Target, a plasmid stabilization system protein from Cyanophyceae: MAYRIEISSVAEAEADSAFLRLSQIISPSRASQWYAGLLQAIESLSQMPKGCPLARENEYFSQEIRQLLYGRGRNLYRILFTILE

Starting nanobody: QVQLVESGGGSVQAGGSLRLSCAASGNTSSINVMGWFRQAPGKEREGVAALSTRSGRTYYADSVKGRFTVSLDNAKNTVYLQMNSLKPEDTALYYCAADGNGFGFILRLFLGADYWGQGTQVTVSA

In silico complex, binder last:
């Protein structure tokens, strides 16, 4: 069963801020590629999101918090999410 | 399919104000971001302002911050661009644009919108 993806407004703002930073510091072309990959990574969570490991933030919350890593090196980002059944 | 129709363009003197409207019709429930671009003669089209229809977050180009305000009337599926303190440099053809595939990521709109209006002319004289 595929899951429906919903993104918080905070996560949307953080992604836009990261895009702006990458566009200014590296290039608009690289930032566009980064953004496209981010969307693909987020969409992949509709399939088997329980395959992603628990995040350390999980110990502070009553619900499971998982993470998906996106990027490399200095541009590695953690996508934090929960699963609602 | 979504259709976008702009209105409200016209001529004003520098320092004046105009309010642009963009009415969306069709499958509007699929729209997550709406915004405005402009293109002056001989220049590339540029993003001006955008807003998430989901969260209400807004973005403004540096050249218009503090002078332009983007807003949404959900009941009418209409986005507005209030343009104050207009300068001759704001003279351009203004386009409404929308994106239904970006999950509300505002700046994705400026990478390539899914839907475009025909444009409305704004002319600011000295």
């Amino acid at each position: 069963m595929a899951y429906r993806i919903e993104i918080s407004s905070v996560a949307e703002a953080e992604a836009d801020s990261a895009f702006l930073r990458l566009s200014q510091i590296i290039s608009p072309s690289r930032a566009s590629q980064w953004y496209a990959g981010l969307l693909q990574a987020i969409e992949s969570l509709s399939q088997m999101p329980k395959g992603c490991p628990l995040a350390r933030e999980n110990e502070y919350f009553s619900q499971e918090i998982r993470q998906l890593l996106y990027g490399r090196g200095r541009n590695l980002y953690r996508i934090l999410f929960t699963i609602l059944e | 399919q979504v259709q976008l129709v702009e209105s409200g363009g016209g001529s004003v003197q520098a320092g004046g104000s105009l309010r642009l409207s963009c009415a969306a019709s069709g499958n509007t429930s699929s729209i997550n971001v709406m915004g405005w671009f402009r293109q002056a003669p001989g220049k590339e089209r540029e993003g001006v302002a955008a807003l998430s229809t989901r969260s209400g977050r807004t973005y403004y180009a540096d050249s218009v911050k503090g002078r332009f305000t983007v807003s949404l009337d959900n009941a009418k599926n209409t986005v507005y661009l209030q343009m104050n303190s207009l300068k001759p440099e704001d003279t351009a053809l203004y386009y409404c644009a929308a994106d239904g595939n970006g999950f509300g990521f505002i700046l994705r709109l400026f990478l390539g919108a899914d839907y475009w209006g025909q444009g409305t002319q704004v002319t600011v004289s000295a």

The site is mostly helical, with target I5 and I7 in a loop. The nanobody's CDR2 arginines, R54 and R57, form salt bridges with target E12 and D16, while CDR3 covers a largely hydrophobic surface. Numbering is sequential along each chain, and all mutations are in the nanobody. Every structure and binding effect here is computed, not measured.

Q: Say I introduce R108W. What happens to binding?

A: Predicted binding decreases. In CDR3, R108 rests against target L39. Tryptophan could suit that greasy neighbor, but the mutant has no reliable pose to explain the loss. The starting design remains the current lead.

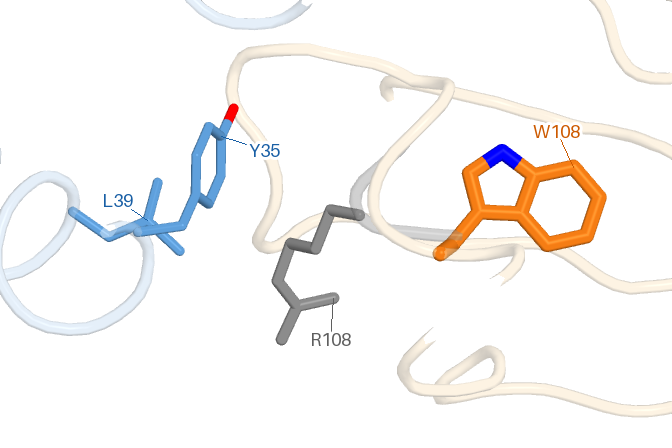
R108W near target Y35 and L39, with the old side chain gray, the new one orange and target residues blue. Dashes in these pictures mark polar contacts in a single prediction; a bond that most other predictions lack is treated as absent in the text.

Q: Explain briefly how F103D+L107P+R108E+L111I changes binding.

A: It erodes predicted binding, and the model cannot place the mutant with confidence. Acids replace F103, beside target I5, I7 and E43, and R108, beside L39. Proline removes the backbone NH at 107, where leucine hydrogen-bonds to target D16. Any of these could hurt.

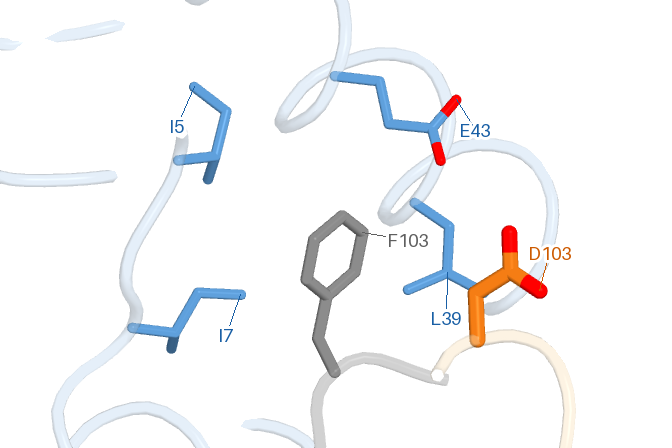
F103D laid onto the earlier pose, near target I5, I7, L39 and E43.

Q: Does R54W+L107I affect binding?

A: It seems to: predicted binding weakens, with no dependable pose. Tryptophan cannot keep R54's salt bridge to target E12, and isoleucine reshapes a side chain that lies against target D16, F19 and L20. Their effects cannot be separated.

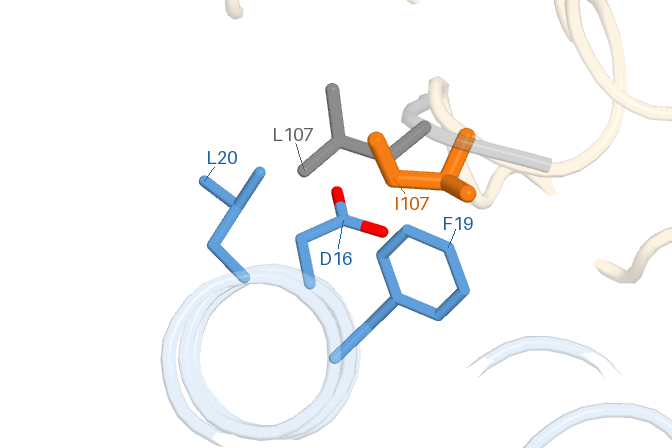
L107I near target D16, F19 and L20.

Q: What happens if I introduce F103L+I106L+L107P+L111F?

A: Predicted binding decreases, and the pose is uncertain. All four CDR3 positions touch the target and stay nonpolar, so hydrophobicity alone appears insufficient. Proline again removes a backbone donor beside target D16.

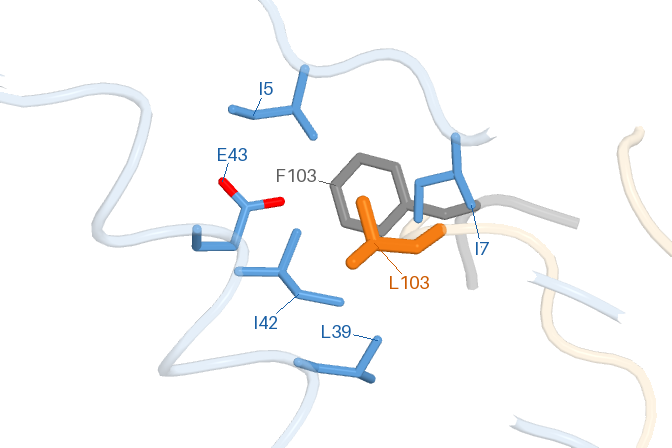
F103L near target I5, I7, L39, I42 and E43.

Q: How does F103Y change binding?

A: It boosts predicted binding, and this mutant becomes the current lead. Tyrosine keeps phenylalanine's contacts with target I5, I7 and E43, although nanobody F105 loses touch with target I42. A ring tipped with a hydroxyl plausibly suits this partly greasy, partly acidic patch, but no new hydrogen bond appears at this stage.

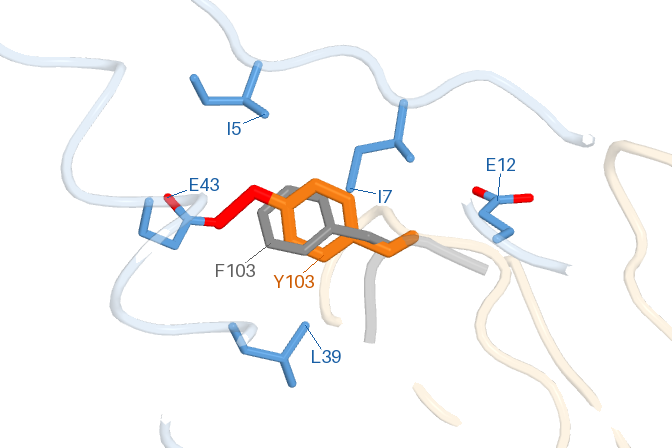
F103Y near target I5, I7, E12, L39 and E43.

Q: Tell me whether Y103H affects binding.

A: It seems to: modelled binding weakens. Histidine keeps target I7 but loses I5 and E43, suggesting that the smaller, more polar ring cannot span the patch. Y103 stays.

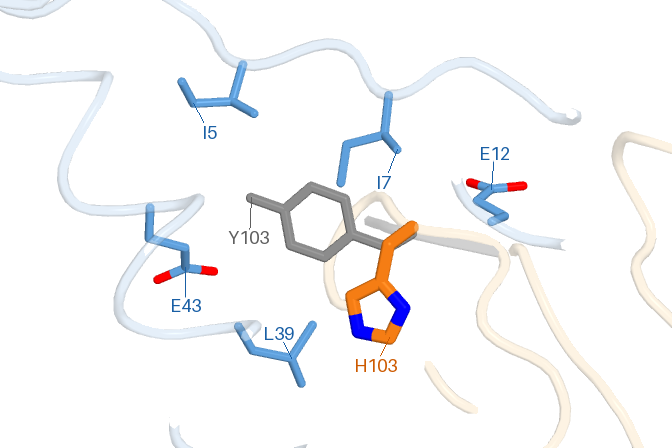
Y103H near target I5, I7, E12, L39 and E43.

Q: Say I introduce I106V+L111I. What happens?

A: Predicted binding increases, and both mutations join the current lead. V106 keeps the backbone hydrogen bond to target D16, and I111 touches target F19, S32 and Y35 just as leucine does. These unchanged contacts do not explain the gain.

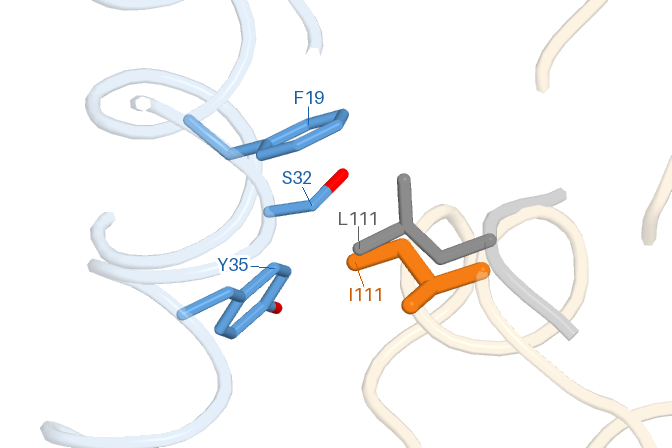
L111I near target F19, S32 and Y35.

Q: Explain how R57P+Y59Q+G104P+F105W changes binding.

A: It badly erodes predicted binding, leaving no trustworthy pose. In the current lead, R57 pairs with target D16, Y59 leans on L20, G104's backbone bonds to E12, and F105 nestles among I7, E12, A15, Y35 and L39. Losing a charge, stiffening two loops and enlarging a snug ring could each contribute.

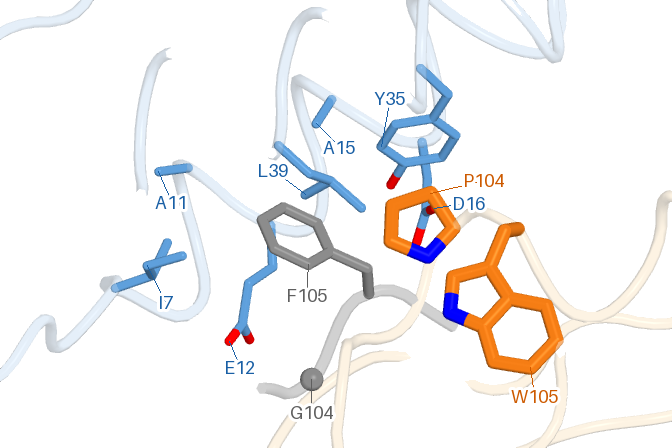
F105W and G104P laid onto the earlier pose, near target I7, E12, A15, D16, Y35 and L39.

Q: Does Y103L+V106L+I111F+G112F affect binding?

A: It seems to: predicted binding weakens sharply, and the placement is unclear. Leucine cannot make the hydrogen bond to target E43 that Y103 shows in the current lead. The other mutations add bulk, including at 112, which has no steady target contact, so crowding is also possible.

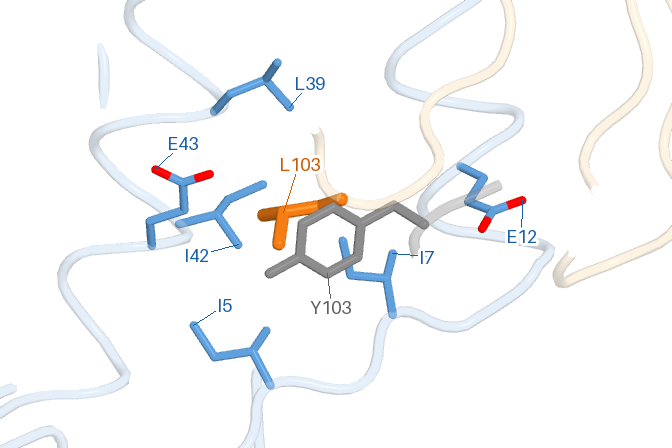
Y103L near target I5, I7, L39, I42 and E43.

Q: What happens if I introduce Y103M+G104Y?

A: Predicted binding decreases steeply, with no convincing pose. Methionine gives up the ring and hydroxyl facing target E43. Tyrosine adds a large side chain where glycine's backbone approaches target E12. Either could be responsible.

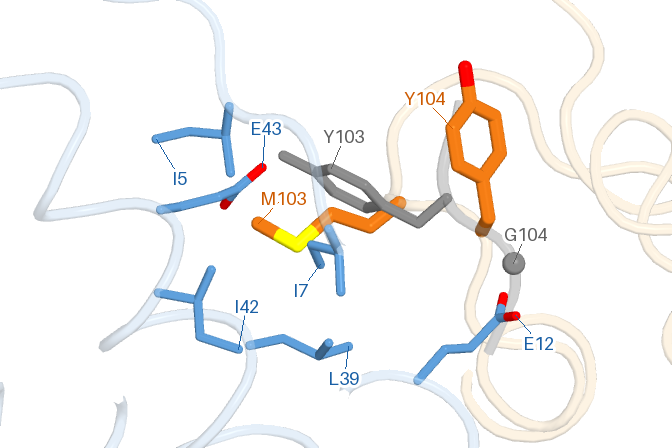
Y103M and G104Y near target I5, I7, E12, L39, I42 and E43.

Q: How does N32S+N101S+R108W+G112K change binding?

A: It boosts predicted binding, and all four mutations enter the current lead. W108 keeps arginine's contacts with target Y35 and L39 and adds A36, a sensible setting for a broad ring. Nanobody positions 32 (CDR1), 101 and 112 make no steady target contact before or after. R108W alone fares worse in the starting design, so its value may depend on these companions or on earlier mutations.

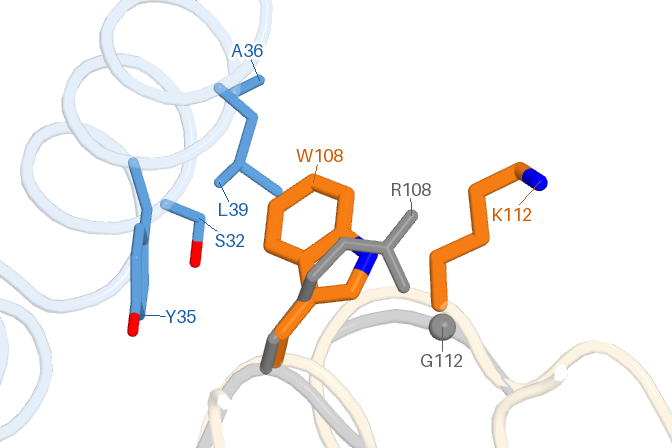
R108W and G112K near target S32, Y35, A36 and L39.

Q: Tell me whether V106T affects binding.

A: It seems to: computed binding weakens greatly. The backbone bond to target D16 survives and nanobody Y59 gains a contact with D16, but Y103 loses its hydrogen bond to target E43. Threonine is shaped like valine, so its polarity may be what unsettles the loop.

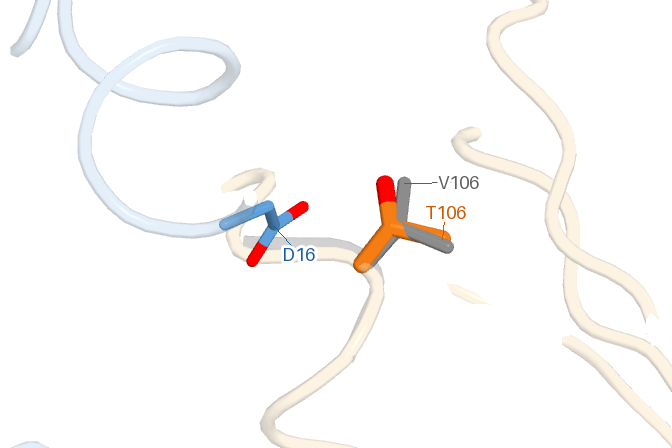
V106T near target D16.

Q: Say I introduce L107N. What happens to binding?

A: Predicted binding decreases sharply. Asparagine retains the backbone bond and the contacts with target D16, F19 and L20, and even adds a hydrogen bond to D16. That bond probably cannot repay the cost of putting a polar amide against F19 and L20.

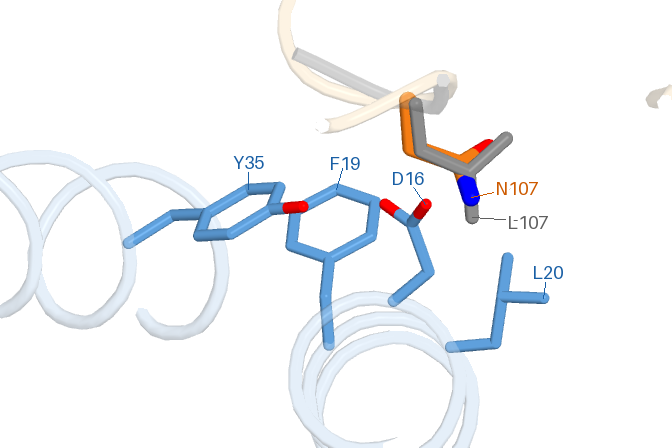
L107N near target D16, F19, L20 and Y35.

Q: Explain how S55L+G104Y changes binding.

A: It severely erodes predicted binding, and no pose is dependable. S55 in CDR2 only grazes target S9, whereas G104 bonds to E12 through its backbone. Lack of room at 104 is plausible, but that mutation is not isolated.

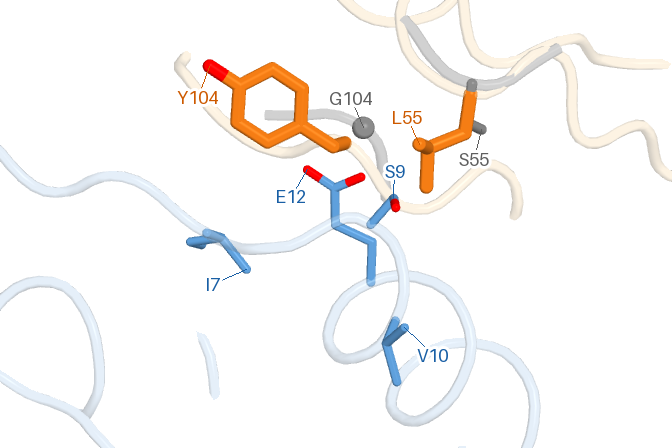
G104Y and S55L laid onto the earlier pose, near target I7, S9, V10 and E12.

Q: Does S55R+G104L+F105L+I111T affect binding?

A: It seems to: predicted binding weakens greatly, and the mutant cannot be placed reliably. Bulk arrives beside target S9 and E12, position 105 loses its ring, and a polar threonine replaces the isoleucine facing target F19 and Y35. No single cause can be assigned.

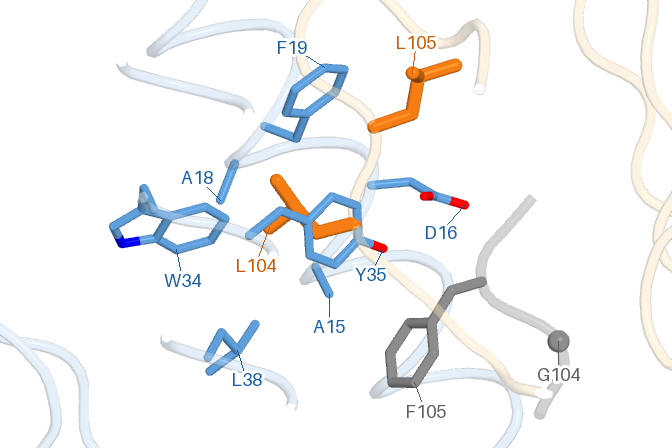
F105L and G104L laid onto the earlier pose, near target A15, D16, F19, W34, Y35 and L38.

Q: What happens if I introduce F105L+V106I?

A: Predicted binding stays about the same, and the current lead is kept. L105 holds target E12 and Y35 but loses I7, A15 and L39, while I106 preserves the backbone bond to D16. Nanobody Y103 now reaches L39, perhaps compensating for the smaller side chain.

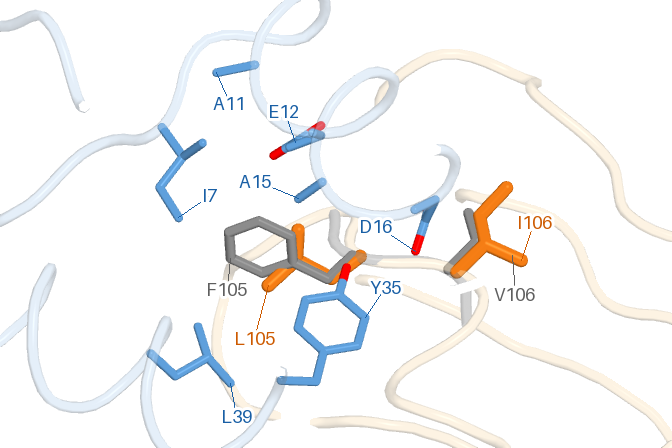
F105L and V106I near target I7, E12, A15, D16, Y35 and L39.

Q: How does Y103I change binding?

A: It strongly erodes predicted binding. Isoleucine touches target I7, L39 and E43 but loses I5 and the hydrogen bond to E43. Nanobody R54 and G104 lose their bonds to E12, and Y59 leaves L20. New contacts from S55 to target S9 and E12, and from F105 to L38, apparently do not compensate. The tyrosine may help position the whole interface.

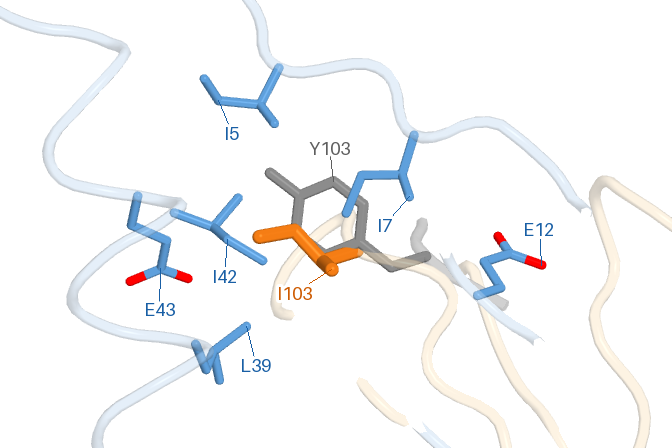
Y103I near target I5, I7, L39, I42 and E43.

The best design overall carries N32S+N101S+F103Y+I106V+R108W+L111I+G112K. It has a confidently modelled interface and is predicted to bind far better than the start.

Final sequence: QVQLVESGGGSVQAGGSLRLSCAASGNTSSISVMGWFRQAPGKEREGVAALSTRSGRTYYADSVKGRFTVSLDNAKNTVYLQMNSLKPEDTALYYCAADGSGYGFVLWLFIKADYWGQGTQVTVSA

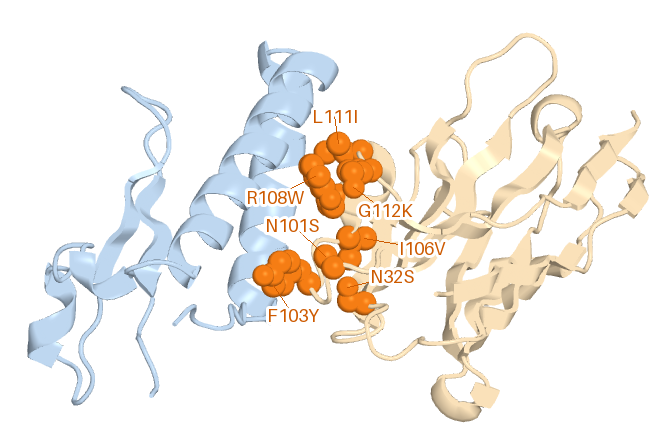
The final complex, with the target pale blue, the nanobody pale orange and side chains that differ from the start as orange spheres.

Against this target, the predictions favor a hydrophobic CDR3 held by a few polar anchors. Nanobody 103 does best as tyrosine, covering target I5 and I7 and hydrogen-bonding to E43. Leucine at 107 and isoleucine at 111 cover target F19. Valine suits 106 and phenylalanine suits 105, though isoleucine and leucine, respectively, are tolerated as a pair. Tryptophan at 108 fits against target Y35, A36 and L39, but is favored only alongside other mutations.

The acidic target residues E12 and D16 are met by nanobody R54 and R57 and by the backbone at 104, 106 and 107. The predictions argue against smaller side chains at 103 and polar ones at 106 or 107, even when a hydrogen bond is gained. Keeping both arginines and G104, and avoiding proline at 107, also looks prudent, though that evidence comes only from combined mutations.